# Designing an antibody Fv against an Abiotrophia ABC transporter

The target was a putative bacteriocin export ABC transporter from Abiotrophia.

Target sequence: MIHLAHIDKKFGRHQVLKDVNLDVPAHSFTVIHGKSGSGKSTLLNILGLLTHYDAGQYQLFGQPAPAPYSSQAMKLRREAISYVFQNFALIDNESIEQNLKLASHYLPKSQASRQAMLAALEAVNLDLPLKTKVYTMSGGEKQRLALARLKLRDSRLILADEPTGSLDAENKTIIIQLLRSFADQGKAVLVVTHDPDFLEVADSRMELN

Starting Fv: VH: QVQLQESGPGLVKPSETLSLTCTVSGFSDDGYDLHWVRQAPGKGLEWLGVIYSDEIAWYNTPFTSRLTISVDTSKNQFSLKLSSVTAADTAVYYCARSKNGAFSHWGQGTLVTVSS VL: EIVLTQSPDFQSVTPKEKVTITCRASQSVYIFVHWYQQKPDQSPKLLIKHASFLESGIPSRFSGSGSGTDFTLTINSLEAEDAATYYCQQSFSLPFTFGQGTKLEIK

Predicted complex (target, then binder):
């Protein structure tokens, strides 16, 4: 799924990543942990085709990864890669349904049906009405909506940046277990976090210094 | 505070349709995910189905041919209809609202007896 | 369909003792198991959600643990009012299912 060999990244004279090696298979849950400022988010951005790397090799889905600015990269970001952010990336003044419809824009019409949306919400145990406005929802409910949106897109790779950083203990546990279940269902899940609770569910771990 | 109350006839004849209403009050918004659960005398809890805000329902497999769950959103009323009843359908019927998959709110339950 | 099997079906217990009730799922349900208490002629009452999180207003002598297929409800220092039937329920996938119940009586 993902293969990195000897990846380097600098910003100016500041070396952020040096000689980074990583393998992320399908059906896997990988956790990258480390201190704030260790380059976790930079690594995630390289993996997500959002920024370039300076040296090394990156293979994505068995092929050399395209340049971040290329049309091939835009297609992969649209169709195969999903991002989970601490800030949810939802439209607060719109409904659950409207947020899910935006995510399904690139999918066949049948996958964007109301039944597909309800099935995605059921998969994350979000039992709120489709017309519910996002701003009325808790942080845990918002993050579950973000995960439902991911399920509706049927991505192959999930990249999560501190996906539980704004959540209480119960909601954090729910999100961790949902992400674990997605990996068991065939996806490659990669989480960058400082939270040690993710280590209990991980198939692979990497500390970034 | 969310409150749920079941109502309907306590006695139904075999082969007829069992019909119940659940009235929901205390909502601060328009959310109506409502589940029906039943319990035969001296037996355990059995999940029957759920209705979502877009009025699509999901029924437990044994009930797919006989069960209809519906909602009248203008009255915050949910209905359960179970056709072709037998003595095996004698139970206390509950409506319940889930939050994150857990049933946090239950009605008081209503006993329905199927007898000639 | 995910089958939940509780153990024991029935237990007679002495006040102030520790009680353990188990729930086993036929496949992994992760942490999506909830526990209920039901007293005679009453509606079920939610005790524990998502395997280990105590519902508001529930006494701290109740606790839950487990993940995957094996779950436990524990009552530390049983009180007379805890005589009831206890159910586990999974919410990982439809249809939602309940365990068969565990009846606790006071000696």
């Amino acid at each position: 799924m993902i293969h990195l060999a000897h990846i380097d990244k600098k910003f100016g004279r500041h070396q952020v990543l040096k000689d980074v090696n990583l393998d992320v298979p399908a059906h896997s849950f990988t956790v990258i942990h480390g201190k704030s400022g260790s380059g976790k988010s930079t690594l995630l951005n390289i993996l997500g085709l959002l920024t370039h790397y300076d040296a090394g090799q990156y293979q994505l889905f068995g092929q050399p990864a395209p340049a971040p600015y290329s049309s091939q990269a835009m297609k992969l970001r649209r169709e195969a890669i999903s991002y989970v952010f601490q800030n949810f990336a939802l439209i607060d003044n719109e409904s659950i349904e409207q947020n899910l419809k935006l995510a399904s824009h690139y999918l066949p019409k049948s996958q964007a049906s109301r039944q597909a949306m309800l099935a995605a919400l059921e998969a994350v145990n979000l039992d709120l009405p489709l017309k519910t406005k996002v701003y009325t929802m808790s942080g845990g409910e918002k993050q579950r909506l973000a995960l439902a949106r991911l399920k509706l897109r049927d991505s192959r790779l999930i990249l999560a940046d501190e996906p539980t950083g704004s959540l209480d203990a119960e909601n954090k546990t729910i999100i961790i277990q949902l992400l674990r279940s997605f990996a068991d269902q065939g996806k490659a899940v990669l989480v960058v976090t400082h939270d040690p609770d993710f280590l209990e569910v991980a198939d692979s771990r990497m500390e970034l210094n | 505070q969310v409150q749920l109350q079941e109502s309907g006839p306590g006695l139904v004849k075999p082969s007829e349709t069992l019909s119940l209403t659940c009235t929901v009050s205390g909502f601060s918004d328009d959310g109506y995910d409502l589940h029906w659960v039943r319990q035969a005398p001296g037996k355990g809890l059995e999940w029957l189905g759920v209705i979502y805000s877009d009025e699509i329902a999901w029924y437990n497999t044994p009930f797919t041919s006989r069960l209809t769950i519906s909602v009248d959103t203008s009255k915050n009323q949910f209905s359960l209809k179970l056709s072709s009843v037998t003595a095996a359908d004698t139970a206390v019927y509950y409506c319940a609202r889930s939050k994150n998959g857990a049933f946090s709110h239950w009605g008081q339950g209503t006993l329905v007896t199927v007898s000639s | 369909e995910i089958v939940l099997t509780q153990s024991p079906d029935f237990q007679s217990v002495t006040p102030k003792e520790k009680v353990t009730i188990t729930c086993r799922a036929s496949q992994s349900v992760y942490i999506f198991v909830h526990w209920y208490q039901q007293k005679p002629d009453q509606s079920p009452k939610l005790l524990i959600k998502h395997a280990s999180f105590l519902e508001s207003g529930i006494p701290s002598r109740f606790s839950g643990s487990g993940s995957g297929t094996d779950f436990t409800l524990t009552i530390n220092s049983l009180e007379a009012e805890d005589a009831a039937t206890y159910y586990c329920q999974q919410s990982f996938s439809l249809p939602f299912t309940f365990g068969q119940g565990t009846k606790l009586e006071i000696k």

All structures were computer models, and every effect on binding was predicted from them rather than measured.

## 1. Mutant L:S91L

The predicted effect of L:S91L, in CDR-L3, was reduced target engagement relative to the template, meaning the best design so far, here the starting Fv. (H: and L: mark the binder's heavy and light chains, target residues have no prefix, and each chain is numbered sequentially.) The replacement exchanged a small hydroxyl side chain for a bulkier hydrocarbon. Neither design could be placed reliably on the target, so contacts could not explain the loss.

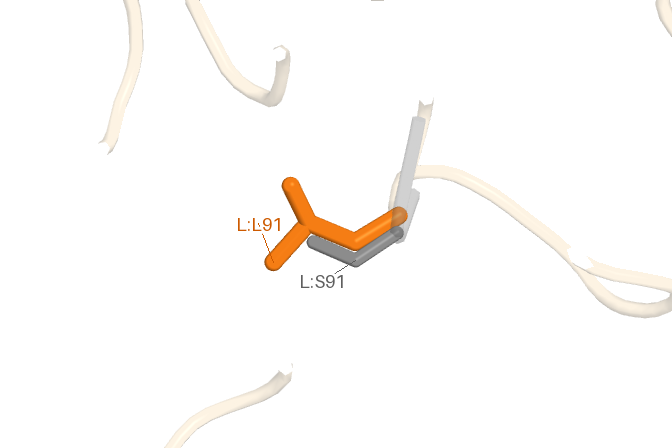
L:S91L, with the old binder laid onto the new pose, the old side chain gray and the new one orange; target residues, blue in close-ups, are too distant to appear. Throughout, dashed lines are the polar contacts of just the one model drawn; the text counts only contacts that most of the models share.

## 2. Mutant L:F53W

With L:F53W present in CDR-L2, the binder's hold on the target was expected to loosen. Tryptophan kept the position aromatic but enlarged it. With no dependable pose before or after, the cause remained unclear.

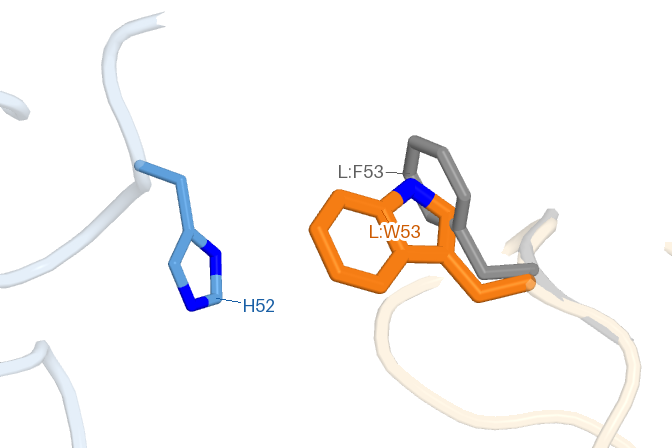
L:F53W near target His52, with the old binder superimposed on the new pose.

## 3. Mutant L:F53R

Bearing the L:F53R replacement, the binder was predicted to bind less strongly. A flexible, positively charged side chain took the place of the ring, and the Fv's placement stayed too uncertain to interpret.

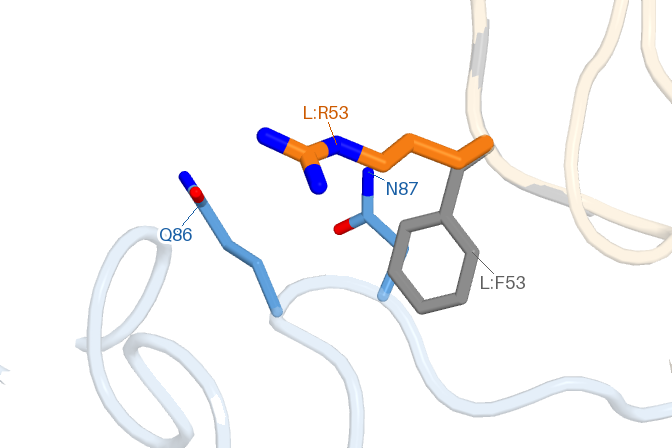
L:F53R with target Gln86 and Asn87, the old binder overlaid on the new pose.

## 4. Mutant L:I31A

The model suggested that L:I31A left affinity lower than before. Alanine removed most of the hydrophobic surface at this CDR-L1 position, although neither structure was trustworthy enough to show whether any packing was lost.

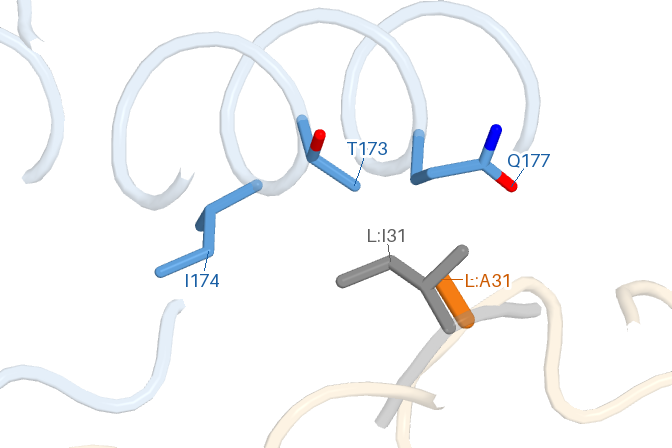
L:I31A beside target Thr173, Ile174 and Gln177.

## 5. Mutant L:F53H

The L:F53H mutant was predicted to associate less readily than the template. Again there were no reliable contacts to compare. Phenylalanine had now outperformed a larger ring, a cation and a polar ring, suggesting a preference for a nonpolar ring of moderate size. The starting Fv remained the template.

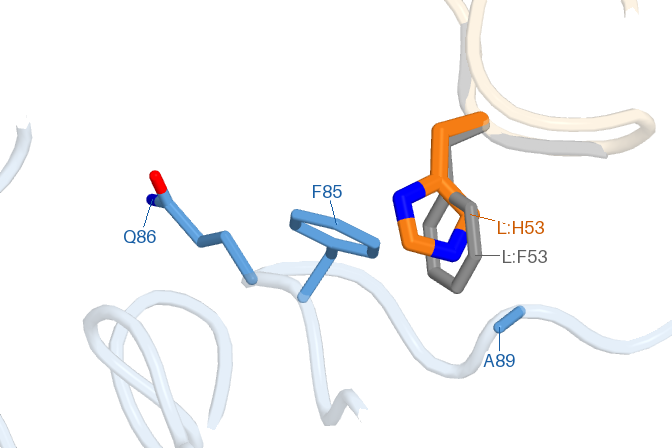
L:F53H with target Phe85, Gln86 and Ala89, the old binder laid onto the new pose.

## 6. Mutant H:N100S

The computed effect of H:N100S, in CDR-H3, was greatly improved target engagement. With asparagine, the Fv had no well-defined position on the target. Now H:Ser100 hydrogen-bonded to Arg144 and, through its backbone, to Asp127. The shorter side chain probably let the loop settle against these charged residues while still offering a polar group. This mutant became the template.

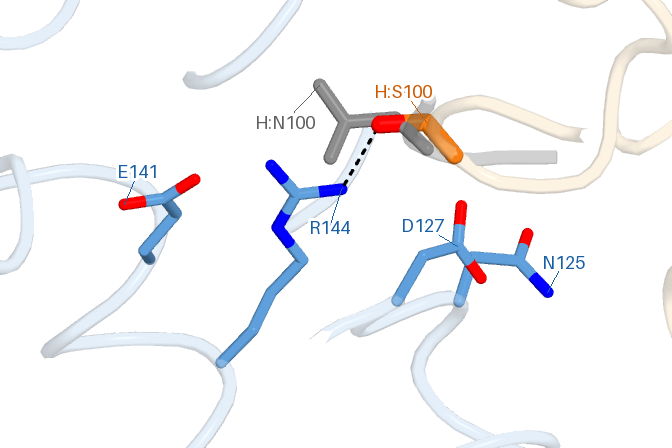
H:N100S among target Asn125, Asp127, Glu141 and Arg144.

## 7. Mutant L:L94R

With L:L94R in CDR-L3, the binder's hold was predicted to tighten. Leucine had rested against Glu122; arginine kept that contact and added a hydrogen bond from its own backbone. Elsewhere, H:Tyr52 lost its contact with Leu118. A long, positively charged side chain plausibly suited the acidic neighbour better than a purely hydrophobic one, and the replacement was carried forward.

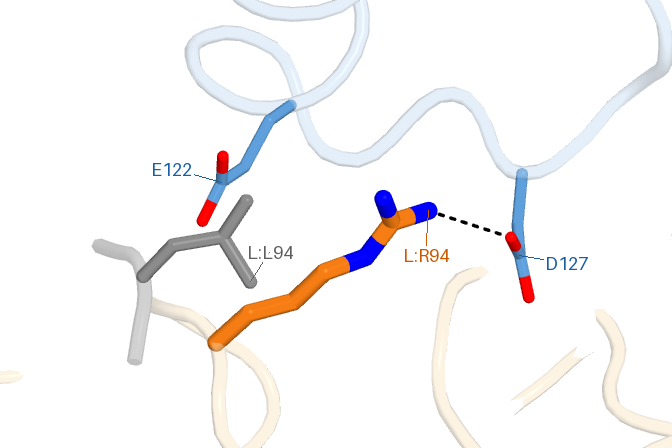
L:L94R with target Glu122 and Asp127.

## 8. Mutant L:H50I

Carrying L:H50I in CDR-L2, the binder was modelled as binding far less strongly. Histidine had hydrogen-bonded to Glu170 while lying against Ile174, and with isoleucine the Fv could no longer be placed with confidence. An isoleucine side chain cannot form hydrogen bonds and is branched rather than flat, and either difference may have mattered. Histidine stayed.

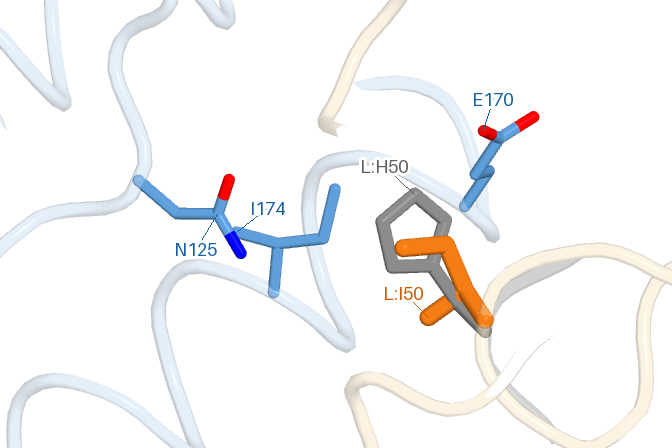
L:H50I with target Asn125, Glu170 and Ile174.

## 9. Mutant H:S100Y

According to the model, H:S100Y left affinity much lower than before. Serine had hydrogen-bonded to Arg144, whereas the tyrosine mutant had no convincing pose. Both asparagine and tyrosine can form hydrogen bonds, yet both fared far worse than serine, which pointed to limited room. Serine was retained.

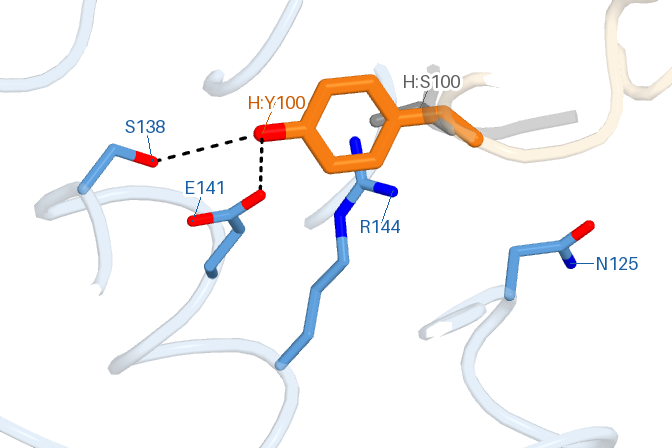
H:S100Y among target Asn125, Ser138, Glu141 and Arg144.

## 10. Mutant H:D54Y

The H:D54Y mutant, altered in CDR-H2, was expected to associate less readily than the template. Aspartate had only grazed Pro129 and Leu130, while tyrosine leaned against Leu118. That apparently favorable contact did not explain the decline, and the replacement was dropped.

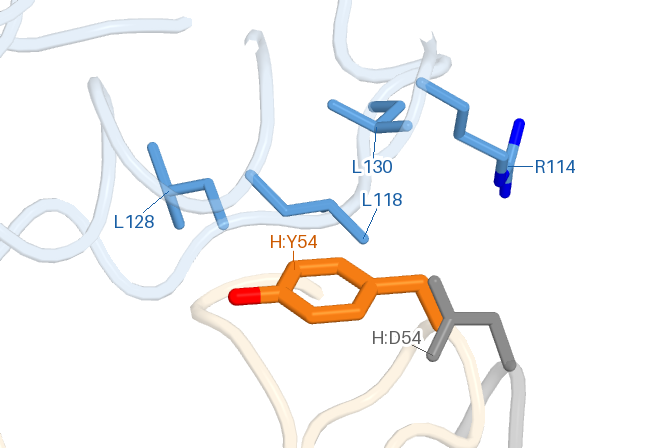
H:D54Y with target Arg114, Leu118, Leu128 and Leu130, the old binder superimposed on the new pose.

## 11. Mutant H:I56E

The H:I56E replacement, also in CDR-H2, reduced predicted target engagement. Isoleucine had packed against Arg114 and Leu118. Glutamate touched both and added a salt bridge to Arg114, but the bridge may not have repaid the cost of stripping water from a charge beside a leucine. The template was unchanged.

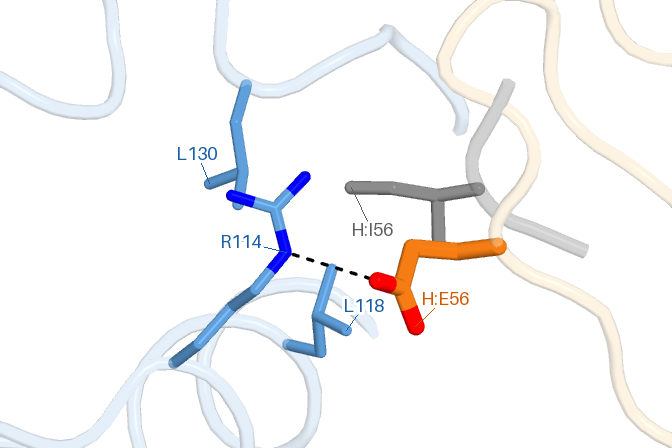
H:I56E beside target Arg114, Leu118 and Leu130.

## 12. Mutant H:I56Y

With H:I56Y in place, the binder's modelled hold loosened. Tyrosine kept isoleucine's contact with Leu118 but lost the one with Arg114. Together with the glutamate result, this suggested that a compact aliphatic side chain best matched this helical surface, and isoleucine remained.

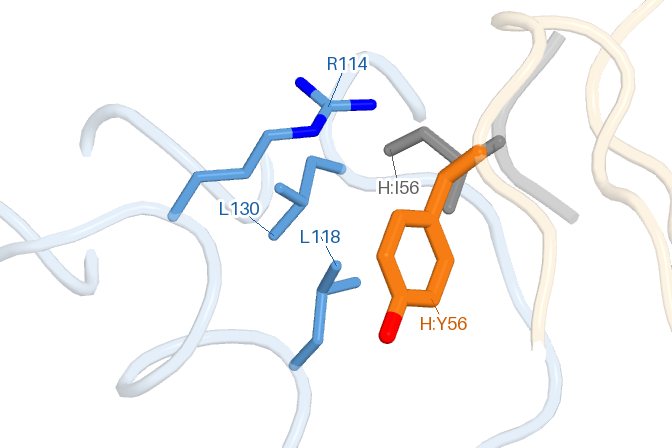
H:I56Y beside target Arg114, Leu118 and Leu130.

## 13. Mutant H:D33N

Bearing H:D33N in CDR-H1, the binder was predicted to bind more strongly. H:Asp33 had sat close to the target's Asp127, negative charge facing negative charge. Asparagine, similar in size but neutral, hydrogen-bonded to the Asp127 backbone, and the backbone of H:Gly101 also gained a hydrogen bond to Asp127. Relieved repulsion and the new bonds probably both contributed. This mutant became the template.

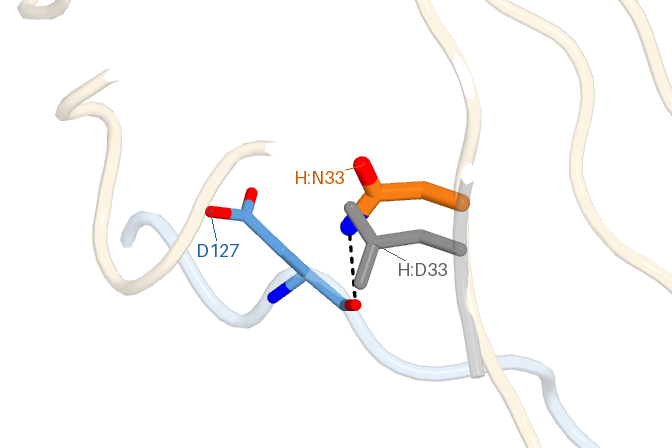
H:D33N next to target Asp127.

## 14. Mutant L:I31Y

The model suggested that L:I31Y left affinity far lower than before. Isoleucine had nestled against Ile174 and Gln177, but tyrosine left the Fv without a credible placement. Alanine had also lost ground here, albeit in the starting Fv, so a medium-sized hydrophobic side chain seemed the best fit. The replacement was discarded.

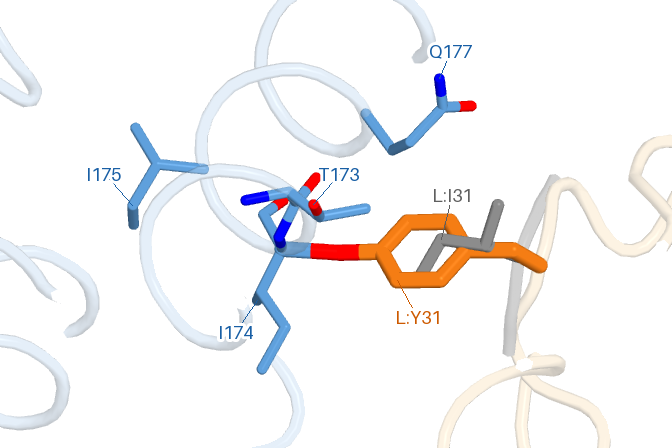
L:I31Y with target Thr173, Ile174, Ile175 and Gln177.

## The best design

The best design was mutant 13, which combined H:N100S, L:L94R and H:D33N. It had a confidently modelled interface and was predicted to bind far better than the starting Fv.

Final Fv: VH: QVQLQESGPGLVKPSETLSLTCTVSGFSDDGYNLHWVRQAPGKGLEWLGVIYSDEIAWYNTPFTSRLTISVDTSKNQFSLKLSSVTAADTAVYYCARSKSGAFSHWGQGTLVTVSS VL: EIVLTQSPDFQSVTPKEKVTITCRASQSVYIFVHWYQQKPDQSPKLLIKHASFLESGIPSRFSGSGSGTDFTLTINSLEAEDAATYYCQQSFSRPFTFGQGTKLEIK

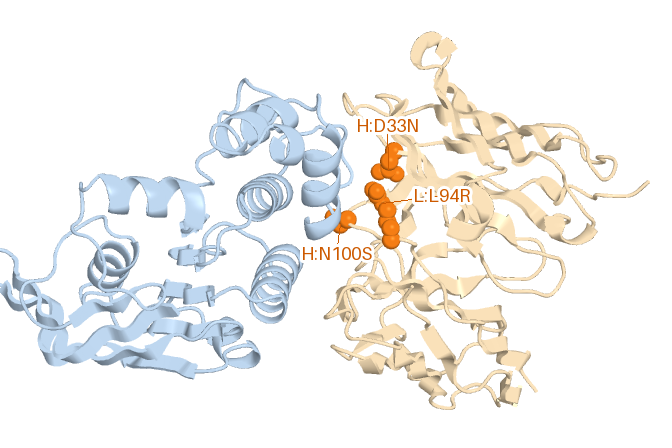
The whole final complex, with the target pale blue, the binder pale orange and the side chains changed by H:D33N, H:N100S and L:L94R as orange spheres.

## What this target wants from a binder

Around the target loop bearing Asn125 and Asp127, the predictions favored small, neutral hydrogen-bonding partners. H:Asn33, H:Ser98, H:Ser100 and H:Gly101 converged on Asp127, H:Ser100 also reached Arg144, and L:Ser91 bonded to Asn125.

On the flanking surfaces, they favored well-fitted aliphatic and aromatic side chains. H:Ile56 met Arg114 and Leu118, L:Ile31 met Ile174 and Gln177, and L:Phe53 covered Ala169, Glu170 and Thr173. H:Tyr52, H:Trp58, L:Tyr30, L:Phe32 and L:Phe92 added aromatic packing, although no mutant tested them.

For the acidic residues on the helices, the favored design offered cations or hydrogen-bond donors. In the final model L:Arg94 formed a salt bridge with Glu122, L:His50 and the framework residue L:Lys49 engaged Glu170, and L:Tyr30 hydrogen-bonded to Asp184.

The predictions argued against negative charge at H:33 or H:56, extra bulk at H:100 or L:91, tyrosine at H:54 or H:56, a much smaller or larger residue at L:31, and giving up L:His50 or L:Phe53. An added contact, even a salt bridge, did not by itself ensure higher predicted affinity.